Variants of a minibinder against a Flavobacteriales hydrogenase maturation protease

The target was a hydrogenase maturation protease from Flavobacteriales.

Target sequence: MKGSGSDILIIGIGNSGRADDGLGWAFVDRIRESLPDRVDYAYNYQLQIEDAELISHYSRVYFVDAHIMEWDEGFTLDPCTPKANQGFTTHELEPGAVLYLAETLYHKKPEAFILGITGLNFELKTGLSEGAEQNLARALNYFNENVLNLIT

Starting binder sequence: NEILDKILKILAAETEIAEDDTMAAQRILKDLEDELENETSDDTKEDLEKKISIVEEIISWLYGFQGSLLKEKIATEKEKADVAAGLGSSSNN

Modelled complex:
């Protein structure tokens, strides 16, 4: 379709060599099997300043990452708000800082969300723990049932 | 010892990412500085100066982060050398 491009970007964040820290990448690997061509995907070890330019091309962005917080469902989907000082006080550039940079450097305000999936094991090994697999499955089901309608 | 090697591999990957991000931020800074040099509107100059300040802070943070990664790399290499020489701690890592 001429002039049509992807409005939605899904970014998996993490390190698959640290067990459940691979949840973000695993989410992207699995969700892209069921989603149409109108969604773009990215895999990041850590977010970088150039990701601010990347997300500026989209109307909606999902940052998917492992989290140590335990939620009843094993995941949470929350709005991402821009945060001017987030990247200056951590070991990595946070989604809120990337969103802030997209707004300030590129004058774009994608609607952004953070999908946090509870990880249980972060040892140096590949493969998700059984609990993380269950949490991932619930997050995938939720996304397919509640967010996919916004794409199709 | 296998754990120490995995840590060094992770640190190497993080260092490369931080270096690439620093180069990208420096490129963005240069583009903003070039825009500022050619700008005549006071309001637009003020906006560009704010952007430059933001990117300069990120570059400073990235150099600090690289320094922290180097410290961890040196400490890990020292621990690995001590284990190889039989000077390691009384407990396994």
């Amino acid at each position: 379709m001429k002039g049509s491009g992807s409005d939605i970007l899904i970014i998996g964040i993490g390190n698959s060599g640290r067990a459940d820290d691979g949840l973000g990448w695993a989410f992207v690997d699995r969700i892209r099997e069921s989603l149409p061509d109108r969604v773009d995907y990215a895999y990041n070890y850590q977010l970088q300043i150039e990701d601010a330019e990347l997300i500026s091309h989209y109307s909606r962005v999902y940052f998917v990452d492992a989290h140590i917080m335990e939620w009843d469902e094993g995941f949470t989907l929350d709005p991402c708000t821009p945060k001017a000082n987030q990247g200056f006080t951590t070991h990595e550039l946070e989604p809120g800082a990337v969103l802030y940079l997209a707004e300030t450097l590129y004058h774009k305000k994608p609607e952004a969300f953070i999908l946090g999936i509870t990880g249980l094991n972060f040892e140096l090994k590949t493969g998700l723990s059984e609990g993380a697999e269950q949490n991932l499955a619930r997050a995938l089901n939720y996304f397919n049932e509640n967010v996919l309608n916004l794409i199709t | 010892n296998e754990i120490l090697d995995k840590i060094l591999k992770i640190l190497a990957a993080e260092t490369e990412i931080a270096e690439d991000d620093t180069m990208a931020a420096q490129r963005i800074l240069k583009d903003l500085e070039d825009e500022l040099e050619n700008e005549t509107s006071d309001d637009t100059k003020e906006d560009l100066e704010k952007k430059i300040s933001i990117v300069e802070e990120i570059i400073s943070w990235l150099y600090g982060f690289q320094g922290s990664l180097l410290k961890e790399k040196i400490a890990t290499e020292k621990e690995k050398a001590d284990v190889a020489a039989g000077l390691g701690s009384s407990s396994n890592n």

All structures and effects on binding described here were predicted by computation, not measured in a laboratory.

Step 1. Under K6V, the binder's predicted affinity moved downward. K6, in the binder's first helix, had rested against target L124, perhaps through a long hydrocarbon stem whose reach valine could not match. The variant could not be placed reliably on the target, so its contacts were unknown. The starting design was retained.

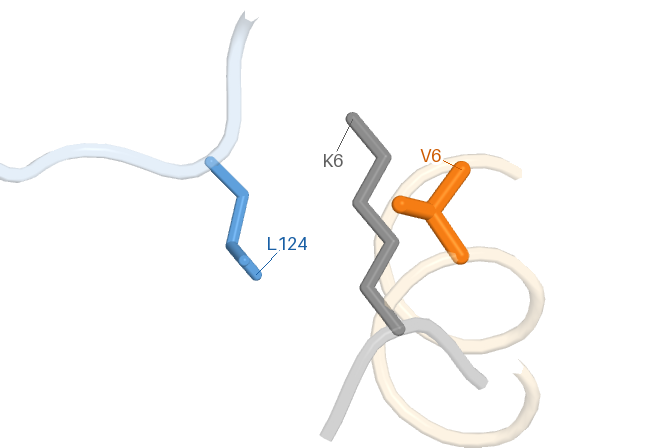
K6V near target L124, with the old side chain in gray, the new one in orange and the target residue in blue. These views use one predicted model apiece and draw its polar contacts as dashes; the text goes by what most predictions agree on, which may be fewer bonds.

Step 2. I10E, compared with the starting design, was predicted to enhance affinity greatly. In the first helix, isoleucine had lain against target R18 and L124. Glutamate instead formed a salt bridge with R18 and a hydrogen bond to target N15, apparently satisfying polar groups that a hydrocarbon could only cover. The change was carried forward.

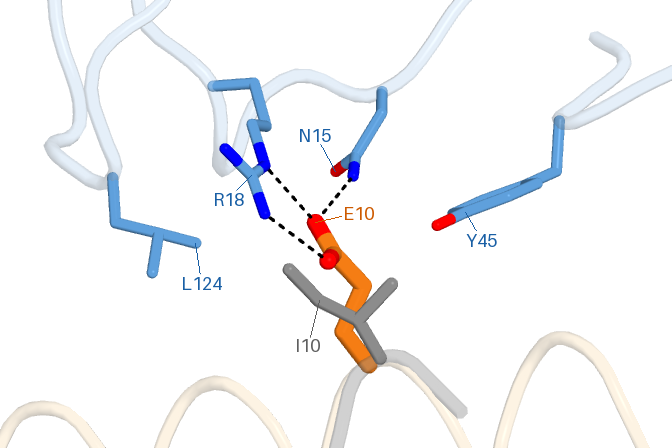
I10E with target N15, R18, Y45 and L124.

Step 3. As a result of W61F, modelled affinity was neither appreciably gained nor lost. W61, in the binder's second helix, had touched target F88, H91 and E92 and hydrogen-bonded to the F88 backbone. Phenylalanine lacked that bond but lay along the target loop from F88 to E92, which may have compensated. Tryptophan was kept.

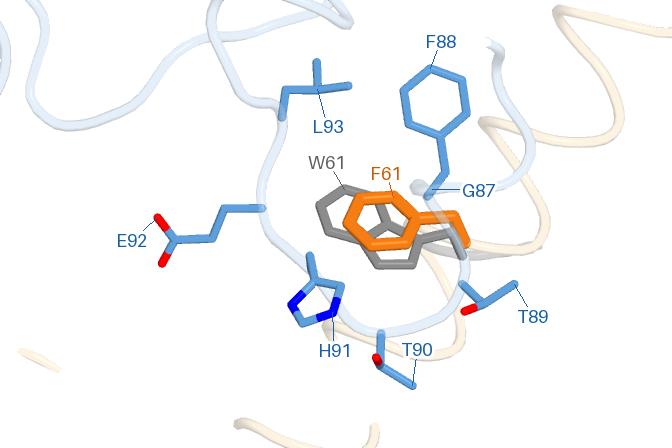
W61F beside the target loop from G87 to L93.

Step 4. The D21N/A25L variant's predicted grip was far looser than that of the best design so far, and it was set aside. In the first helix, N21 preserved the aspartate's hydrogen bond to the target I49 backbone, and L25 touched I49 as alanine had. Nearby, however, binder I17 lost its backbone hydrogen bond to target Q48, while binder A24 and R27 lost their packing and salt bridge, respectively, with target E50. The bulkier leucine may have displaced the helix, but the two changes could not be judged separately.

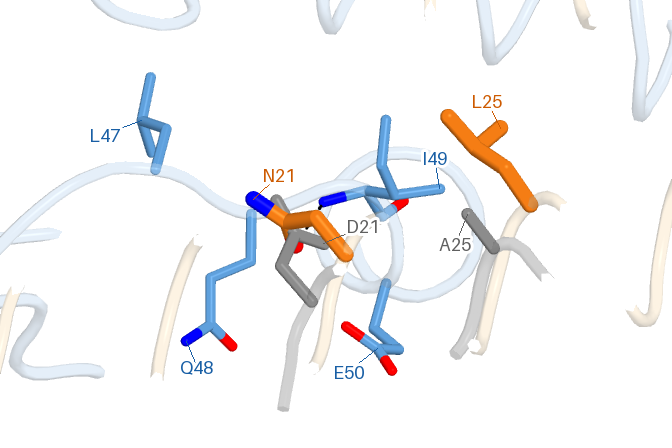
D21N/A25L with target L47, Q48, I49 and E50.

Step 5. Under I17N/A24F, computed affinity fell steeply, and neither change was kept. Binder I17 had packed against target Y45, Q46 and Q48, whereas asparagine held only Q48, with the backbone hydrogen bond intact. Farther along the first helix, F24 reached target I49 and E53 as well as E50. Binder A25 and I28 lost target I49, and target E50 lost its salt bridge with binder R27 and lay near the like charge of binder D21. Either thinner packing at 17 or crowding at 24 could have contributed.

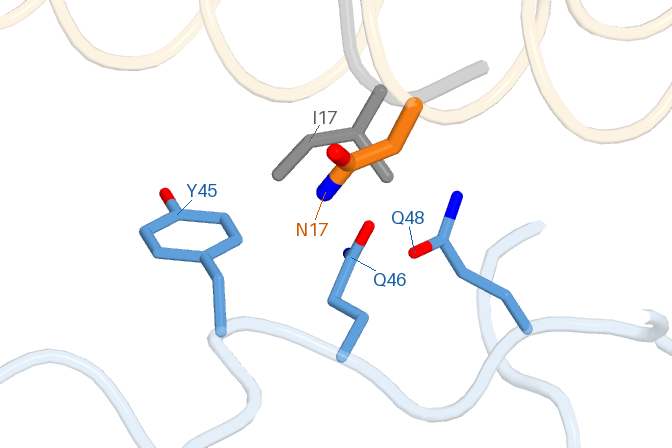
I17N with target Y45, Q46 and Q48.

Step 6. I28T/D47Q, compared with the best design so far, was predicted to reduce affinity sharply. I28 of the binder's first helix had packed against target I49, and D47 of its second had hydrogen-bonded to target H107. No dependable bound arrangement emerged, leaving it unclear whether the smaller, more polar threonine or the loss of the aspartate's charge mattered more. The pair was dropped.

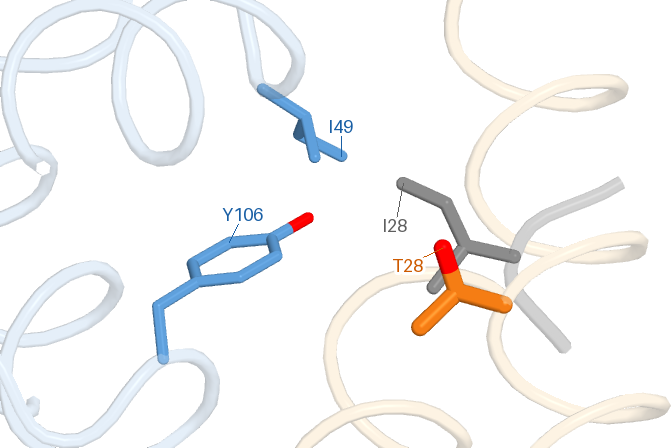
I28T with target I49 and Y106.

Step 7. As a result of E10K, much of the predicted affinity was lost. The binder's glutamate had bonded to target N15 and R18, and lysine would presumably have set a positive charge against that arginine. The variant's position on the target was too uncertain to confirm such repulsion. Glutamate stayed.

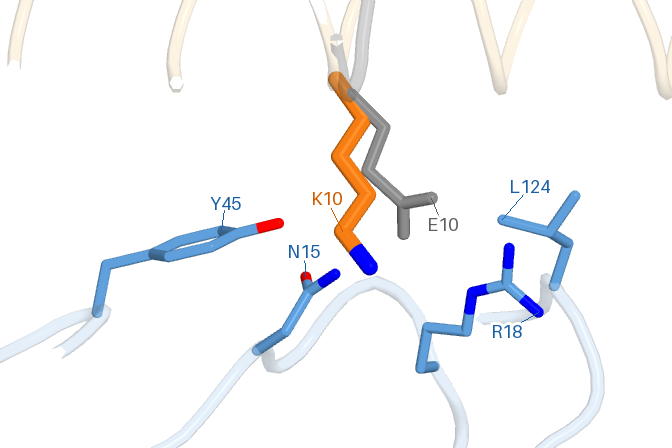
E10K, laid onto the earlier design's pose, with target N15, R18, Y45 and L124.

Step 8. The I54V variant's modelled grip on the target was tighter than before. In the second helix, isoleucine had only grazed target Y100, L101 and T104, whereas valine settled against Y100. Removing one carbon while keeping a branched, nonpolar side chain may have allowed a closer fit to this target helix. I54V joined I10E in the best design so far.

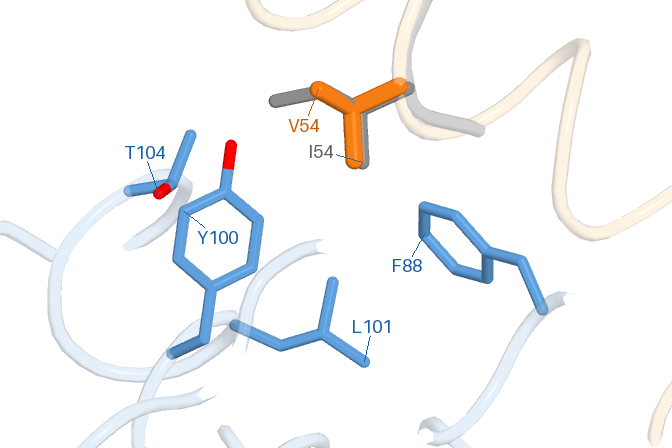
I54V with target F88, Y100, L101 and T104.

Step 9. Under A13T/I58F, predicted affinity moved upward. In the first helix, A13 had made no consistent contact, while threonine reached target Y45. In the second, I58 had touched target I49, F88 and L101, while phenylalanine lay against I49 and L93. Each larger side chain plausibly filled available space, although neither was tested alone. Both were carried forward.

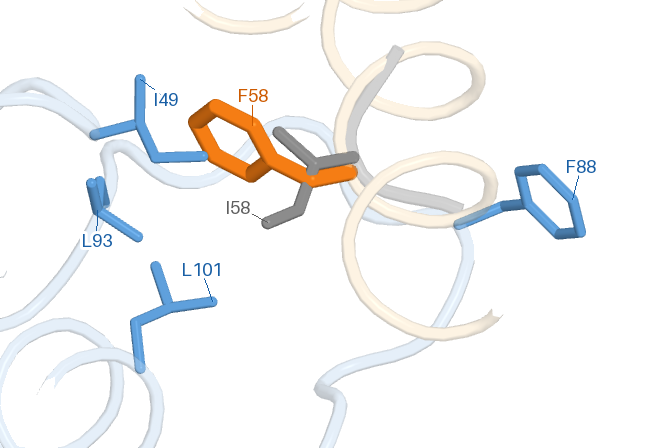
I58F with target I49, F88, L93 and L101.

Step 10. D21F, compared with the best design so far, was predicted to reduce affinity severely and was discarded. The binder's aspartate had touched target Q48 and hydrogen-bonded to the backbone of I49. A phenyl ring cannot make that bond and needs more room, which may explain why the variant found no reliable placement.

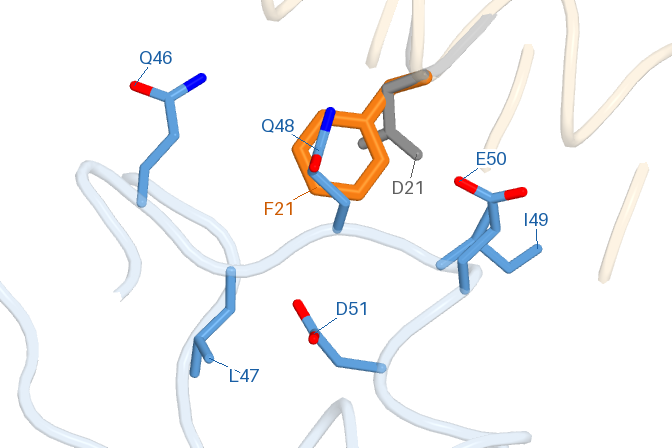
D21F, laid onto the earlier design's pose, with target residues Q46 to D51.

Step 11. As a result of E10N/I17W, a large part of the computed affinity was lost. Binder N10 hydrogen-bonded to target N15 and Y45 but lacked the salt bridge to R18. Binder W17 retained target Y45 and Q48, including the backbone hydrogen bond, but lost Q46. In the second helix, binder K50 and W61 parted from target T104 and L93, respectively. The missing charge was a plausible cause, though the bulk of tryptophan could not be excluded. Neither change was kept.

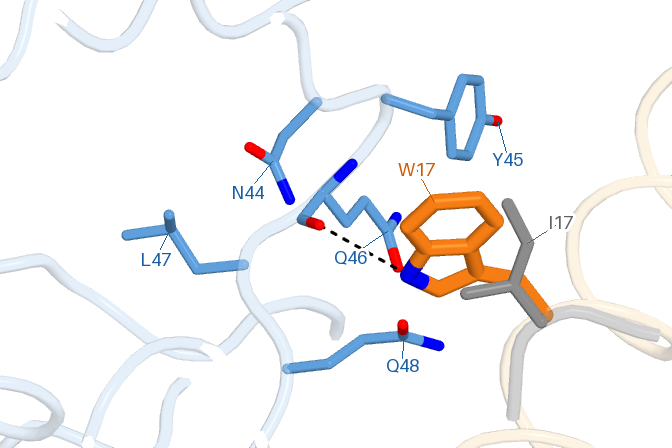
I17W with target residues N44 to Q48.

Step 12. The I7E variant's predicted grip was scarcely tighter or looser than before. Glutamate leaned on target L124 from the first helix just as isoleucine had, suggesting that its hydrocarbon stem sufficed there. Binder W61 lost touch with target L93 at no evident cost. Isoleucine was retained.

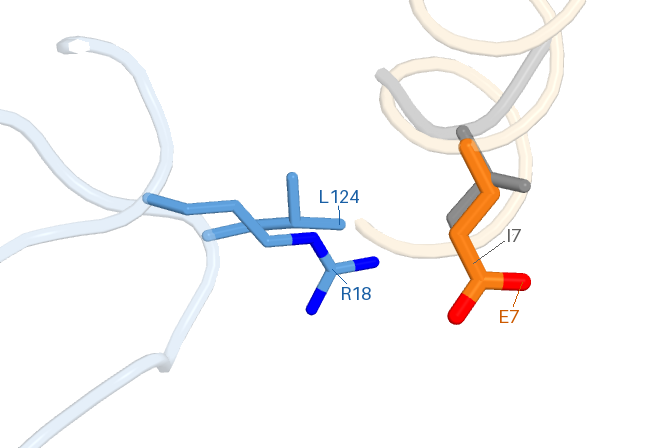
I7E with target R18 and L124.

Step 13. Under W61F, now in a binder carrying T13, V54 and F58, modelled affinity hardly moved. Tryptophan had touched target F88, T89, E92 and L93 and hydrogen-bonded to the T89 backbone. Phenylalanine gave up that bond and L93 but added target T90 and H91, while binder K50 lost target T104. As in step 3, aromatic coverage of the loop seemed sufficient. W61 stayed.

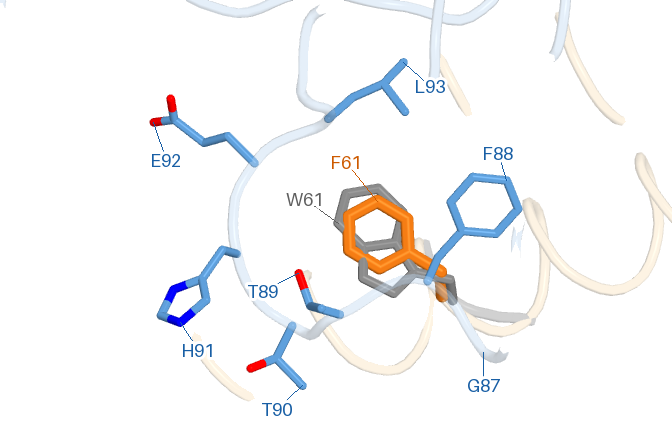
W61F with target residues G87 to L93.

Step 14. D21I, compared with the best design so far, was predicted to reduce affinity greatly and was not adopted. The modelled complex was too uncertain to yield contacts. Isoleucine is smaller than the phenylalanine of step 10 but equally unable to replace the aspartate's hydrogen bond to the target I49 backbone, which suggested that lost polarity mattered in both cases.

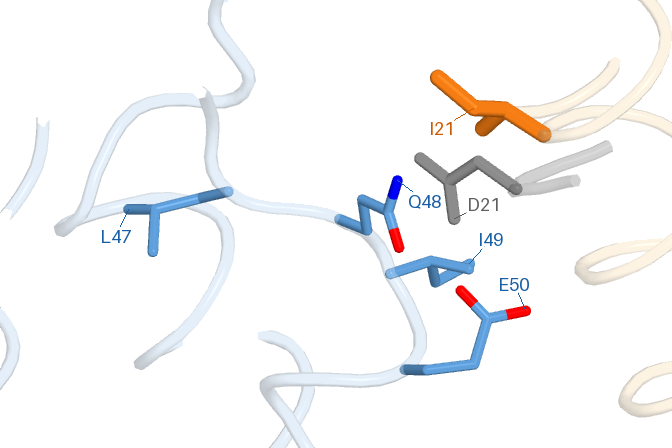
D21I with target L47, Q48, I49 and E50.

Step 15. As a result of E57Q, little predicted affinity was either gained or lost. In the binder's second helix, glutamate had only brushed target N85, and glutamine rested against target F88. Neither the charge nor the new contact appeared to count for much, and the binder kept E57.

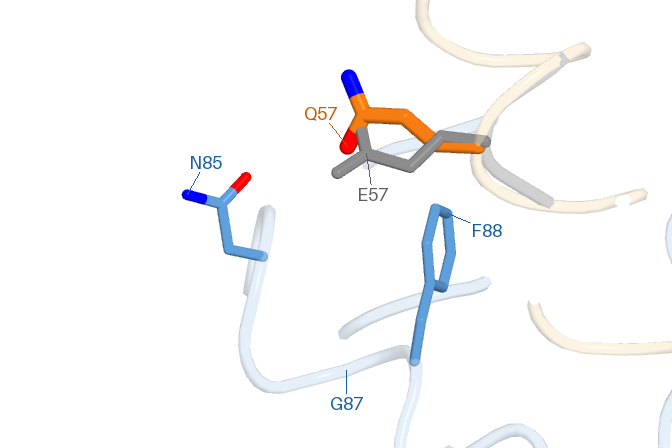
E57Q with target N85, G87 and F88.

Step 16. The E10L variant's computed grip was looser than before. Leucine packed against target R18 and L124, like the original isoleucine, and gave up the salt bridge to R18 and the hydrogen bond to target N15. Binder K6 gained a hydrogen bond to the target L124 backbone, while binder I7 lost contact with that residue. This exchange apparently did not repay the loss of the glutamate, which was retained.

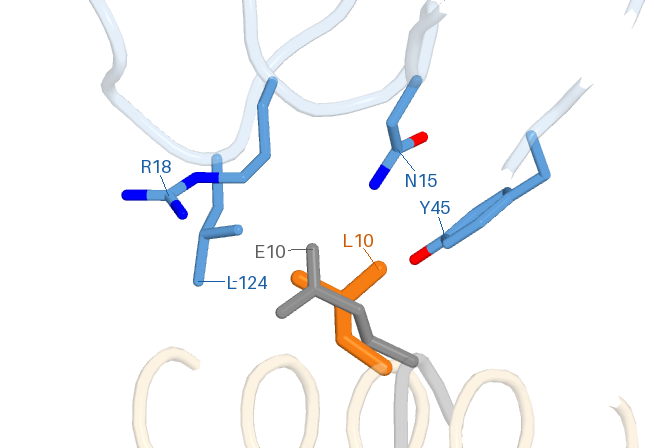
E10L with target N15, R18, Y45 and L124.

Step 17. Under K51Q, predicted affinity stayed about level. In the second helix, lysine had lain against target T104, L105 and H107 and hydrogen-bonded to the L105 backbone. Glutamine kept only the packing against T104 and L105, and binder K50 lost target T104. The charge and hydrogen bond therefore seemed dispensable, though K51 remained in place.

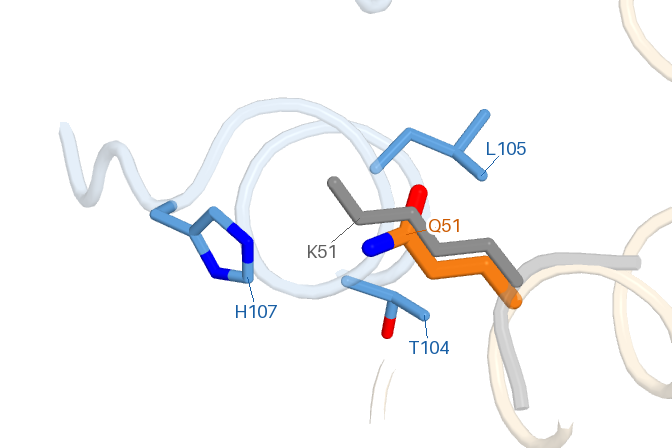
K51Q with target T104, L105 and H107.

Step 18. K51W, compared with the best design so far, was predicted to reduce affinity drastically and was set aside. The variant had no well-defined position on the target. Where flexible lysine and glutamine had both fitted against target T104 and L105, a broad, rigid indole may have found too little room.

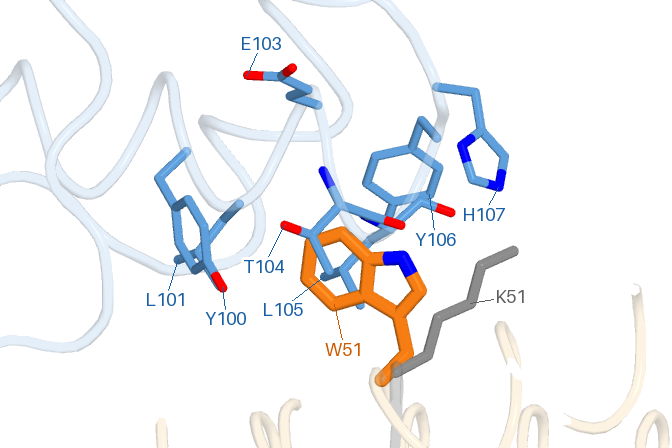
K51W, laid onto the earlier design's pose, with target Y100, L101 and E103 to H107.

The best design overall was that of step 9, which carried I10E/A13T/I54V/I58F and was predicted to bind far better than the starting design, with a confidently modelled interface.

Final binder sequence: NEILDKILKELATETEIAEDDTMAAQRILKDLEDELENETSDDTKEDLEKKISVVEEFISWLYGFQGSLLKEKIATEKEKADVAAGLGSSSNN

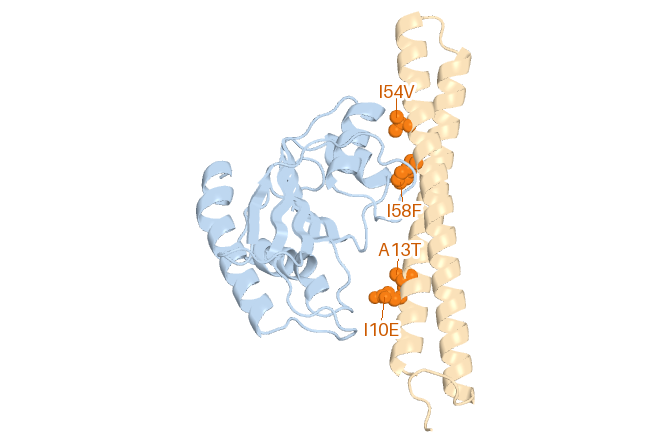
The whole final complex, with the target in pale blue, the binder in pale orange and the side chains that differ from the start as orange spheres.

On the binder's first helix, the predictions favored two polar anchors: glutamate at 10, paired with target R18 and N15, and aspartate at 21, hydrogen-bonded to the target I49 backbone. Between them, binder T13 and I17 covered target Y45, and beyond them binder A24, A25 and I28 fitted against target I49 and E50. The preference for threonine at 13, isoleucine at 17 and 28, and small side chains at 24 and 25 rested only on paired changes. Lysine was preferred to valine at 6.

On the second helix, the predictions favored a compact valine at 54 against target Y100, a slender, flexible side chain at 51 against target T104 and L105, and an aromatic ring at 61 along the target loop from F88 to L93. Phenylalanine at 58, against target I49 and L93, was favored together with binder T13. Binder positions 7 and 57 tolerated a change of charge. The things to avoid were a nonpolar or, above all, positive residue at 10, a hydrophobic residue at 21 and a bulky ring at 51, along with the paired changes that enlarged 17, 24 or 25 or shrank 28.